The target is a DUF4406 domain-containing protein from Treponema peruense, and the sequence used here may be just one domain of it.

Target sequence: MIDYALAYLVERASEKRKKTVYISGQITGLDEGEYKALFNKAEDVLRQFGYEPVNPATLDETENTKNWSWHDYMKRDIKLICDCDYIYLLPNWRNSKGATFEYMIADALNIPCLNIQDVQEALG

Starting binder, an 80-residue minibinder: RKDDDPDDKEIIKVLKDVAKEVASELGGSKRVEQVVEKLIEIFDLKEALEAFLAILAAIYERRGKKSPEEYMERLEKFLQ

Backbone model:
């Protein structure tokens, strides 16, 4: 017989351990509107699935990054990946040197890839 | 600016040496080393050191361990 206290603790533990997902994909070589649409769609789907997305494409809008080099973006993004539970690779990720390197880092950290079908099938 | 800066070669060596030692401890030798090779290719060496320090800390944190001070000290001495 499970009492209310045990069930409550299990539910609280589940809520406290929301899995974070770093979104990785091509930015360089796409229009701003095109890459933001892809990243923001992935973010919306991940939130619907109960994940906490980390969307590097929207962080640019909230900070003064006008003078940032590609290296500045990569330094920030490496730290974000290091704290995430999963990495989600947009379909275009292989076209991007940055996204390919982000995958290498995630792999070295044993951060699993969350694939798009798992997320879409859950919405289903 | 100088291609043959002795400190650069020493920094590259320590990055690669620590990556091999960490990879050996973790049972997967290529992945960490490949990350370091890419860092050296992409960044200047101080940036590569900073990035690898962050990655190294994350590797141990995910295993519930504190980063080994010995590795951190070997890398950090080139950032002073």
């Amino acid at each position: 017989m499970i009492d209310y206290a045990l069930a409550y603790l299990v539910e609280r533990a589940s809520e406290k351990r929301k899995k974070t997902v770093y979104i990785s994909g091509q930015i360089t070589g796409l229009d701003e509107g095109e890459y933001k649409a892809l990243f923001n769609k992935a973010e919306d789907v991940l939130r619907q699935f109960g994940y906490e997305p980390v969307n590097p494409a929207t962080l640019d809008e909230t900070e003064n990054t006008k003078n940032w080099s590609w290296h500045d973006y990569m330094k920030r993004d490496i730290k974000l990946i290091c704290d995430c539970d999963y990495i989600y690779l947009l379909p275009n990720w292989r076209n991007s040197k940055g996204a390919t390197f982000e995958y290498m880092i995630a792999d070295a950290l044993n951060i699993p890839c969350l694939n798009i079908q798992d997320v879409q099938e859950a919405l289903g | 600016r100088k291609d043959d800066d002795p400190d650069d070669k020493e920094i590259i060596k320590v990055l690669k040496d620590v990556a091999k030692e960490v990879a050996s401890e973790l049972g997967g030798s290529k992945r960490v080393e490949q990350v370091v090779e890419k860092l050296i290719e992409i960044f200047d060496l101080k940036e590569a050191l900073e990035a690898f320090l962050a990655i190294l800390a994350a590797i141990y944190e995910r295993r519930g361990k504190k980063s080994p001070e010995e590795y951190m000290e070997r890398l950090e001495k080139f950032l002073q």

The site is mostly helical and spans two stretches of the target, Trp70 to Asp85 and Phe101 to Ile111. It mixes nonpolar residues such as Ile78, Phe101 and Ile105 with charged ones such as Lys75 and Asp107. All structures and binding effects here are computed rather than measured, so they may be mistaken. Each design is compared with the parent sequence, meaning the best one so far.

## Design 1: F43L and A58G

Q: What happens when binder Phe43, in a loop, and Ala58, in helix 3, both shrink?

A: F43L with A58G is disfavored by the calculation. In the parent sequence, Phe43 rests against target His71 and Ala58 against target Cys82. The variant has no reliable pose. Lost packing or a more flexible helix could be responsible, and the pair is dropped.

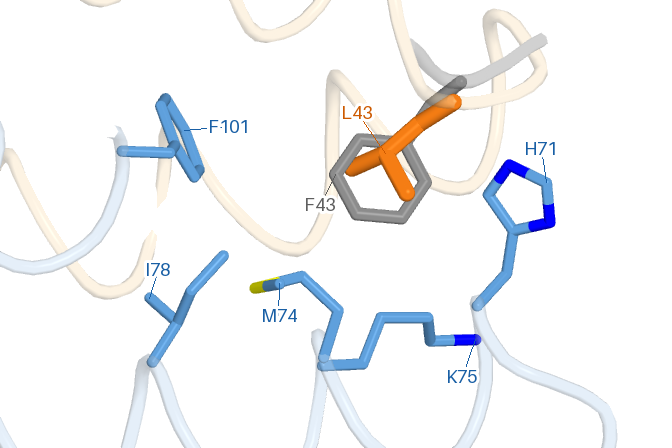
F43L near target His71, Met74, Lys75, Ile78 and Phe101, with the old side chain gray, the new one orange and target residues blue. Here and below, any dashes link polar atoms that lie close in one sampled model; the text goes by what most predictions agree on, which may be fewer bonds.

## Design 2: R31K and L39A

Q: How does binder helix 2 respond to R31K and L39A?

A: Together they are predicted to be neutral, so the parent sequence stays. Lys31 keeps the salt bridge to target Asp107 but loses arginine's hydrogen bonds to the Asp107 backbone and Asn110. Ala39 still touches target Phe101. Elsewhere, contacts are traded: binder Glu50, for example, replaces Phe43 against target His71. Keeping the charge at 31 and a nonpolar group at 39 may be enough.

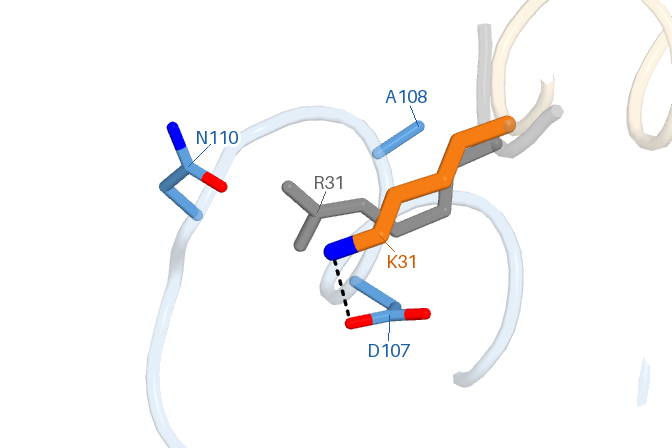
R31K beside target Asp107, Ala108 and Asn110.

## Design 3: E50A

Q: What if E50A removes a negative charge from binder helix 3?

A: E50A is predicted to be strongly deleterious and is discarded. Glu50 forms a salt bridge with target Lys75, which alanine cannot do, and the variant is not placed with confidence. The starting interface appears to depend on this charge pair.

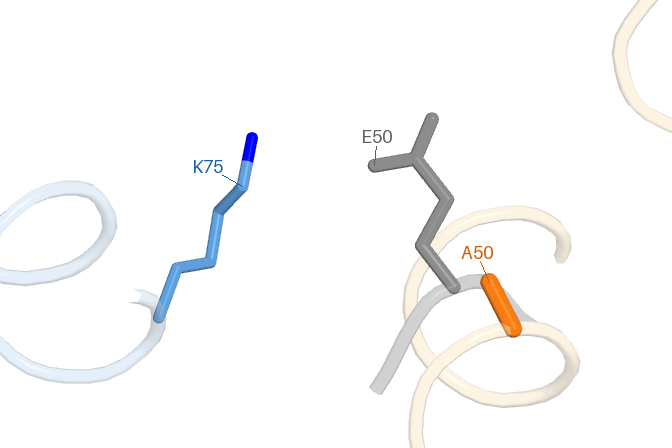
E50A overlaid on the parent's pose, with target Lys75.

## Design 4: A51L

Q: What does a larger nonpolar residue do at binder position 51, in helix 3?

A: A51L is computed to be highly favorable, and this design becomes the parent sequence. Ala51 only grazes target Ile78, whereas leucine packs against both Ile78 and Lys75. Binder Phe43 also gains contact with Lys75. Leucine probably fills spare room beside the isoleucine and the hydrocarbon stem of the lysine.

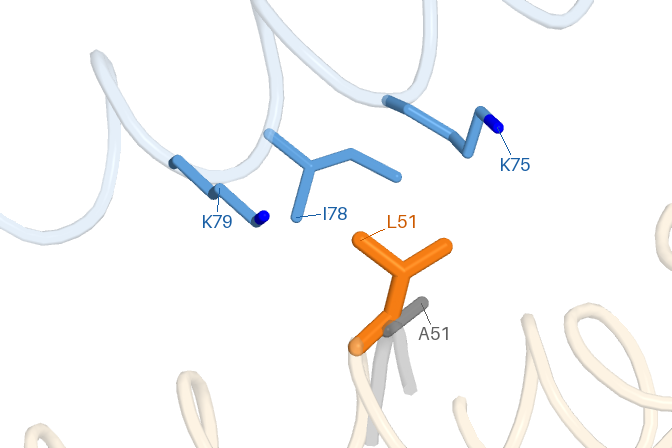
A51L with target Lys75, Ile78 and Lys79.

## Design 5: F43L

Q: How does F43L fare alone, with Leu51 in place?

A: With F43L the design is much less likely to bind, by the model. Binder Phe43 now lies against target His71, Met74, Lys75 and Ile78, and the variant yields no trustworthy pose. Leucine presumably cannot cover the surface that the broad ring spans. Phe43 stays.

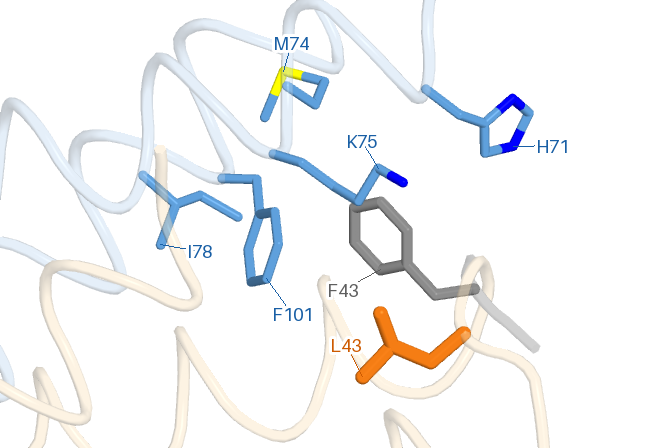
F43L on the parent's pose, among target His71, Met74, Lys75, Ile78 and Phe101.

## Design 6: L39K and I55V

Q: What follows from pairing L39K in binder helix 2 with I55V in helix 3?

A: The pair is predicted to destabilize the complex greatly and is not kept. Leu39 contacts target Phe101, while Ile55 bridges target Ile78 and Ile105. The new contacts are uncertain. Either a charge near the ring or a shortened bridge could be costly, and this design does not separate them.

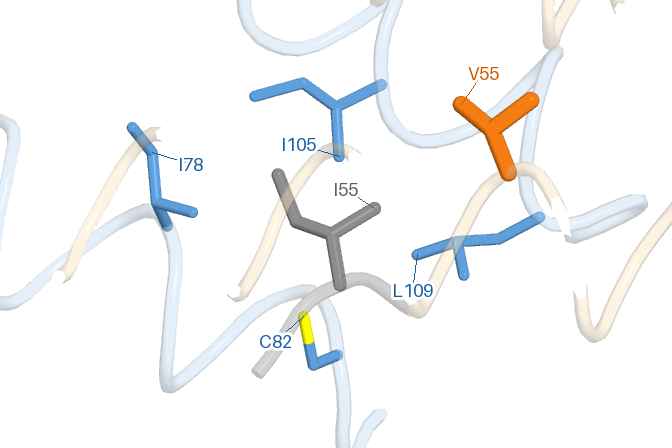
I55V superimposed on the parent's pose, with target Ile78, Cys82, Ile105 and Leu109.

## Design 7: V35L

Q: What does an extra carbon do at binder position 35, in helix 2?

A: V35L is strongly disfavored by the calculation, so valine remains. Val35 meets target Phe101 and Ile105, while leucine trades Ile105 for Met104. Binder Ile42 loses its packing on Phe101 and its backbone hydrogen bond to target His71, and binder Phe43 leaves target Lys75 and picks up Trp70 and Phe101. The longer side chain seems to shift the neighboring interface.

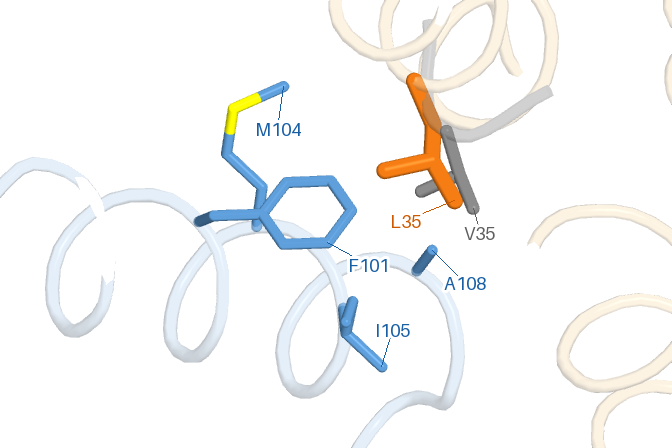
V35L with target Phe101, Met104, Ile105 and Ala108.

## Design 8: V35T and L51Y

Q: What if binder positions 35 and 51 both acquire hydroxyl groups?

A: V35T with L51Y is computed to be very unfavorable and is set aside. Val35 sits on target Phe101 and Ile105, and Leu51 on target Lys75 and Ile78. No dependable pose emerges. Threonine may be too polar for its patch, or tyrosine too bulky for its space.

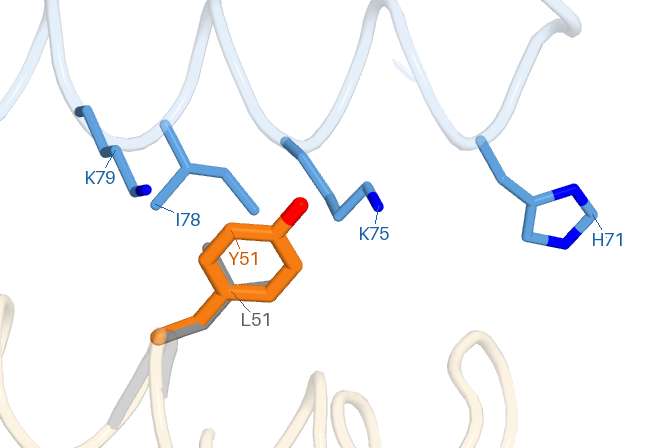
L51Y laid onto the parent's pose, near target His71, Lys75, Ile78 and Lys79.

## Design 9: L39K

Q: What does L39K do without I55V?

A: Alone, L39K is predicted to be severely deleterious, and Leu39 is retained. The model cannot settle on a placement for this binder. Since alanine is tolerated here in design 2, the likely problem is bringing a long, charged side chain up to target Phe101, more than losing leucine's bulk.

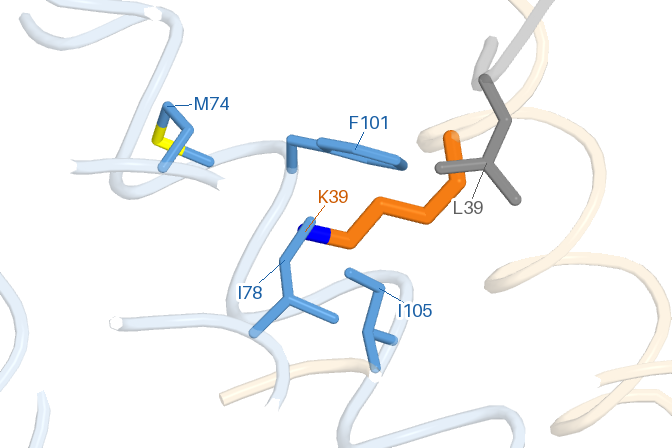
L39K on the parent's pose, with target Met74, Ile78, Phe101 and Ile105.

## Design 10: I55L

Q: How does the binder respond when Ile55 becomes its isomer, leucine?

A: I55L makes it far less likely to bind, by the model, and is dropped. Ile55 contacts target Ile78 and Ile105, but Leu55 meets Cys82 and Leu109 instead. Size and nonpolar character are preserved, which suggests that the branch position determines whether this residue can bridge the two target isoleucines.

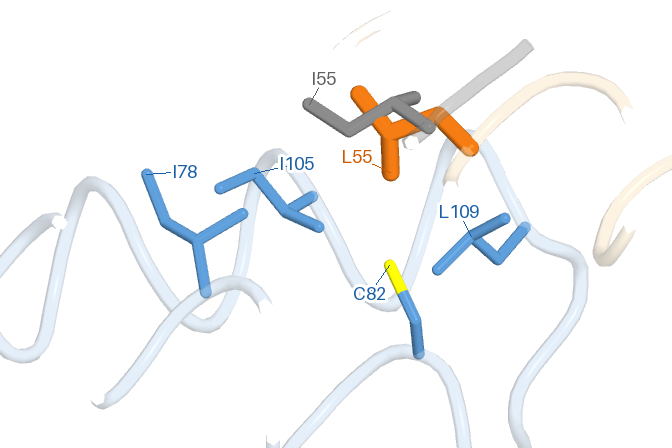
I55L among target Ile78, Cys82, Ile105 and Leu109.

## Design 11: A58Y and R62Y

Q: What comes of placing two tyrosines in binder helix 3?

A: A58Y with R62Y is heavily disfavored by the calculation, and neither is kept. Ala58 lies against target Cys82. Arg62 donates hydrogen bonds to the backbone of target Cys82 and Cys84 and leans on Leu109 and Ile111. The variant's pose is unresolved, but crowding at 58 and lost hydrogen bonds at 62 are both plausible.

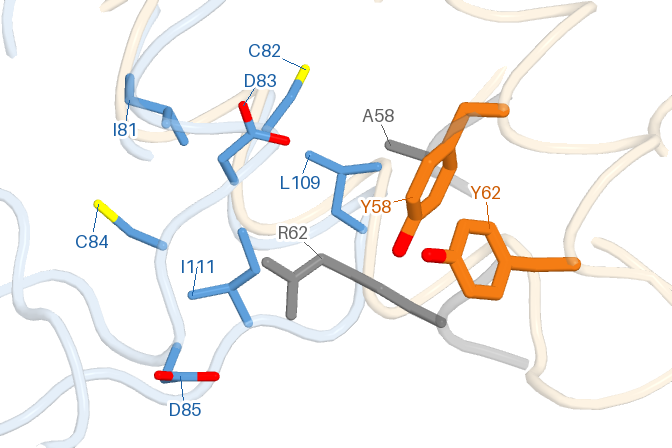
R62Y and A58Y overlaid on the parent's pose, with target Ile81 through Asp85, Leu109 and Ile111.

## Design 12: E47P and I59K

Q: How do E47P and I59K, both in binder helix 3, affect the complex?

A: They are predicted to destabilize it sharply, so the parent sequence stands. There, Glu47 forms a salt bridge with target Lys75, and Ile59 touches target Leu109. No reliable structure shows their replacements. Proline removes the charge and restricts the backbone, while lysine puts a charge by a nonpolar residue, so either could be responsible.

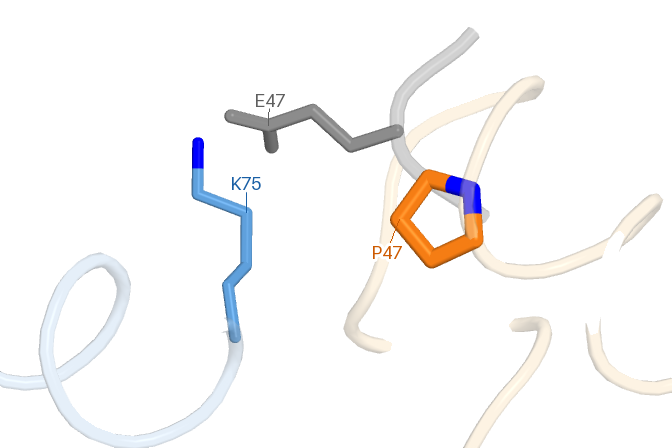
E47P placed on the parent's pose, beside target Lys75.

## Design 13: R63I

Q: What if binder Arg63, in helix 3, becomes nonpolar?

A: R63I is computed to be unfavorable and is not carried forward. Arg63 hydrogen-bonds to the backbone of target Ala108, whereas isoleucine makes no consistent contact with the target. This position seems to need arginine's reach and hydrogen-bond donors.

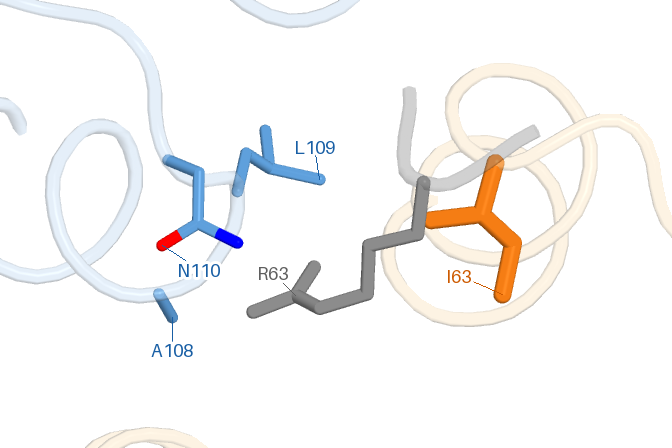
R63I near target Ala108, Leu109 and Asn110.

## Design 14: I55R

Q: How does arginine fare at binder position 55?

A: I55R is predicted to be highly deleterious, and Ile55 stays. The variant has no convincing bound arrangement. Target Ile78 and Ile105, which Ile55 contacts, offer nothing to pair with a charge, so burying arginine there is probably costly.

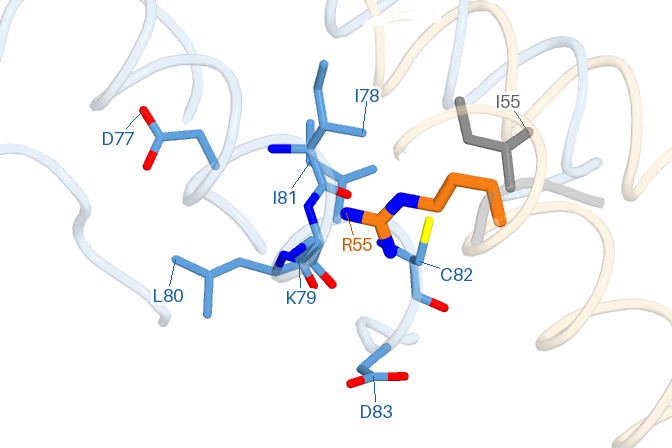
I55R on the parent's pose, with target Asp77 through Asp83.

## Design 15: V35N and R62N

Q: What happens with asparagine at binder positions 35 and 62?

A: By the model, V35N with R62N is much less likely to bind, and the pair is discarded. Its contacts cannot be assigned with confidence. Asn35 would bring a polar amide to target Phe101 and Ile105, and Asn62 may be too short to reach the backbone of target Cys82 and Cys84. Their separate effects are unknown.

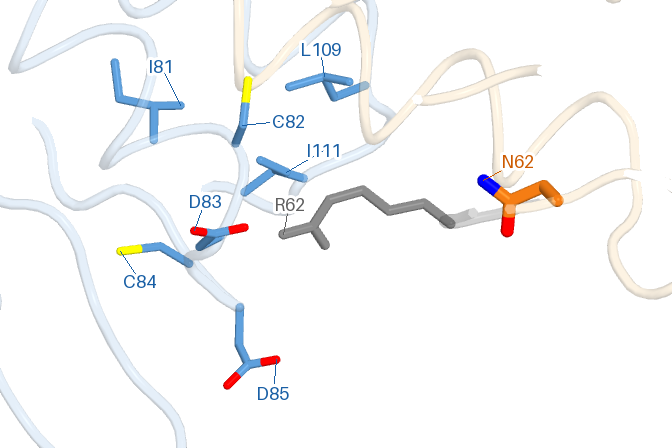
R62N superimposed on the parent's pose, with target Ile81 through Asp85, Leu109 and Ile111.

## Design 16: F43Y

Q: What does adding a hydroxyl to the ring of binder Phe43 do?

A: F43Y is disfavored by the calculation, so phenylalanine remains. Tyrosine still touches target His71 and adds hydrogen bonds to the backbone of His71 and Lys75, but it gives up packing on Met74, Lys75 and Ile78. The new bonds apparently do not repay that loss.

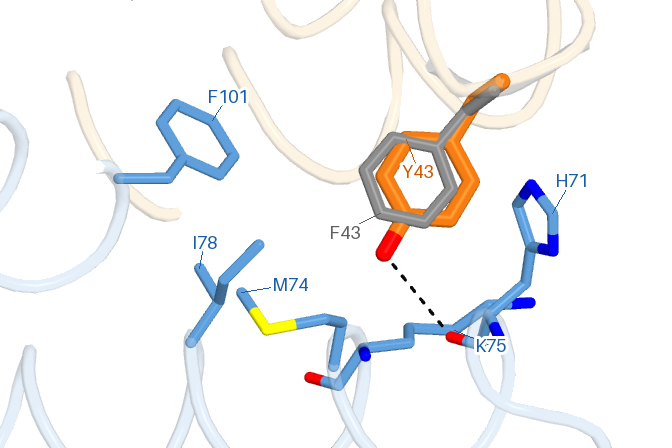
F43Y with target His71, Met74, Lys75, Ile78 and Phe101.

## Design 17: K38P

Q: What is the effect of proline at binder position 38, in helix 2?

A: K38P is predicted to destabilize the complex and is dropped. Proline touches target Phe101 as lysine does, but binder Ile42 loses its backbone hydrogen bond to target His71. Proline lacks the amide hydrogen that a helix uses, so it may distort the following turn.

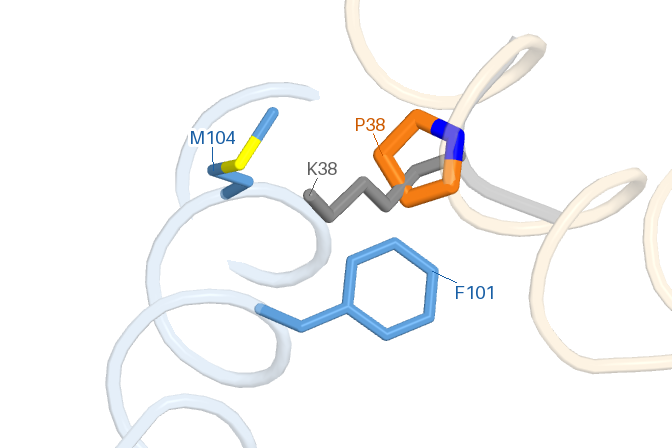
K38P beside target Phe101 and Met104.

## Design 18: A54I and I59M

Q: What do A54I and I59M do together in binder helix 3?

A: The pair is predicted to be beneficial, and both mutations are kept. Ala54 only brushes target Cys82, while Ile54 packs against Cys82 and Lys79. Met59 preserves the contact Ile59 has with target Leu109 and adds Ala108. Broader nonpolar contact probably explains the gain, though neither mutation can be credited alone.

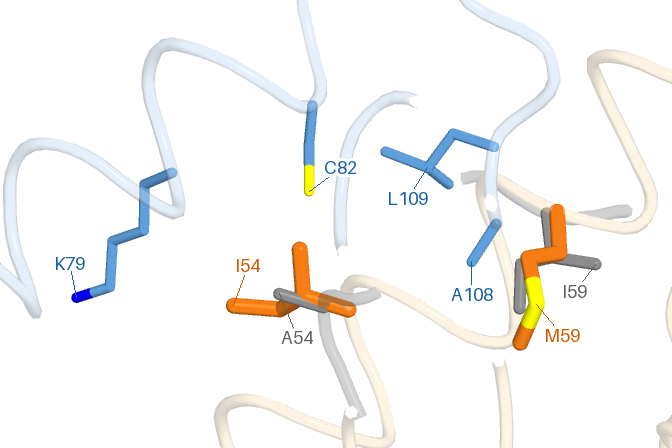
I59M and A54I with target Lys79, Cys82, Ala108 and Leu109.

## What the predictions favor

The best design carries A51L, A54I and I59M. By the model, it is far more likely to bind than the starting binder, and its interface is predicted with confidence.

Final sequence: RKDDDPDDKEIIKVLKDVAKEVASELGGSKRVEQVVEKLIEIFDLKEALELFLIILAAMYERRGKKSPEEYMERLEKFLQ

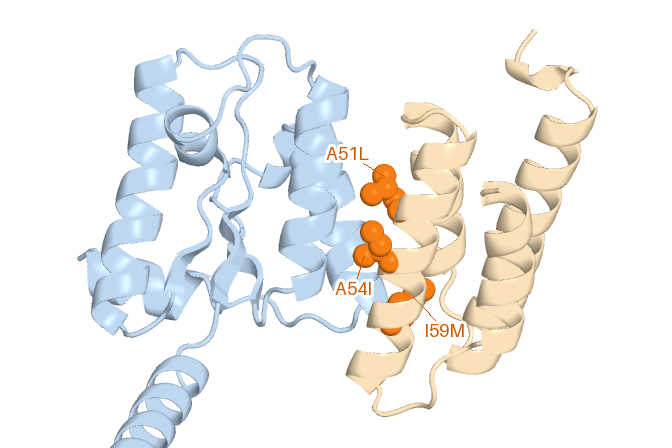
The whole final complex, with the target pale blue, the binder pale orange and side chains that differ from the start as orange spheres.

The predictions favor a closely fitted nonpolar center. Binder Val35 and Ile55, both branched next to the backbone, cover target Phe101, Ile105 and Ile78 between them, and binder Phe43 spreads its ring over target His71, Met74, Lys75 and Ile78. Binder position 39 suits a nonpolar residue and joins Lys38 and Ile42 around target Phe101. The clearest gain comes from leucine at binder position 51, where alanine hardly reaches the target, and Ile54 with Met59 extends the packing.

Around this center, the predictions favor long polar side chains on the binder: a positive residue at 31 for target Asp107, arginines at 62 and 63 for the target backbone, and a glutamate for target Lys75, supplied by Glu50 at the start and Glu47 in the final design. They argue against positive charge at binder positions 39 and 55, proline at 38, and even conservative swaps that reshape the side chains at 35, 43 and 55.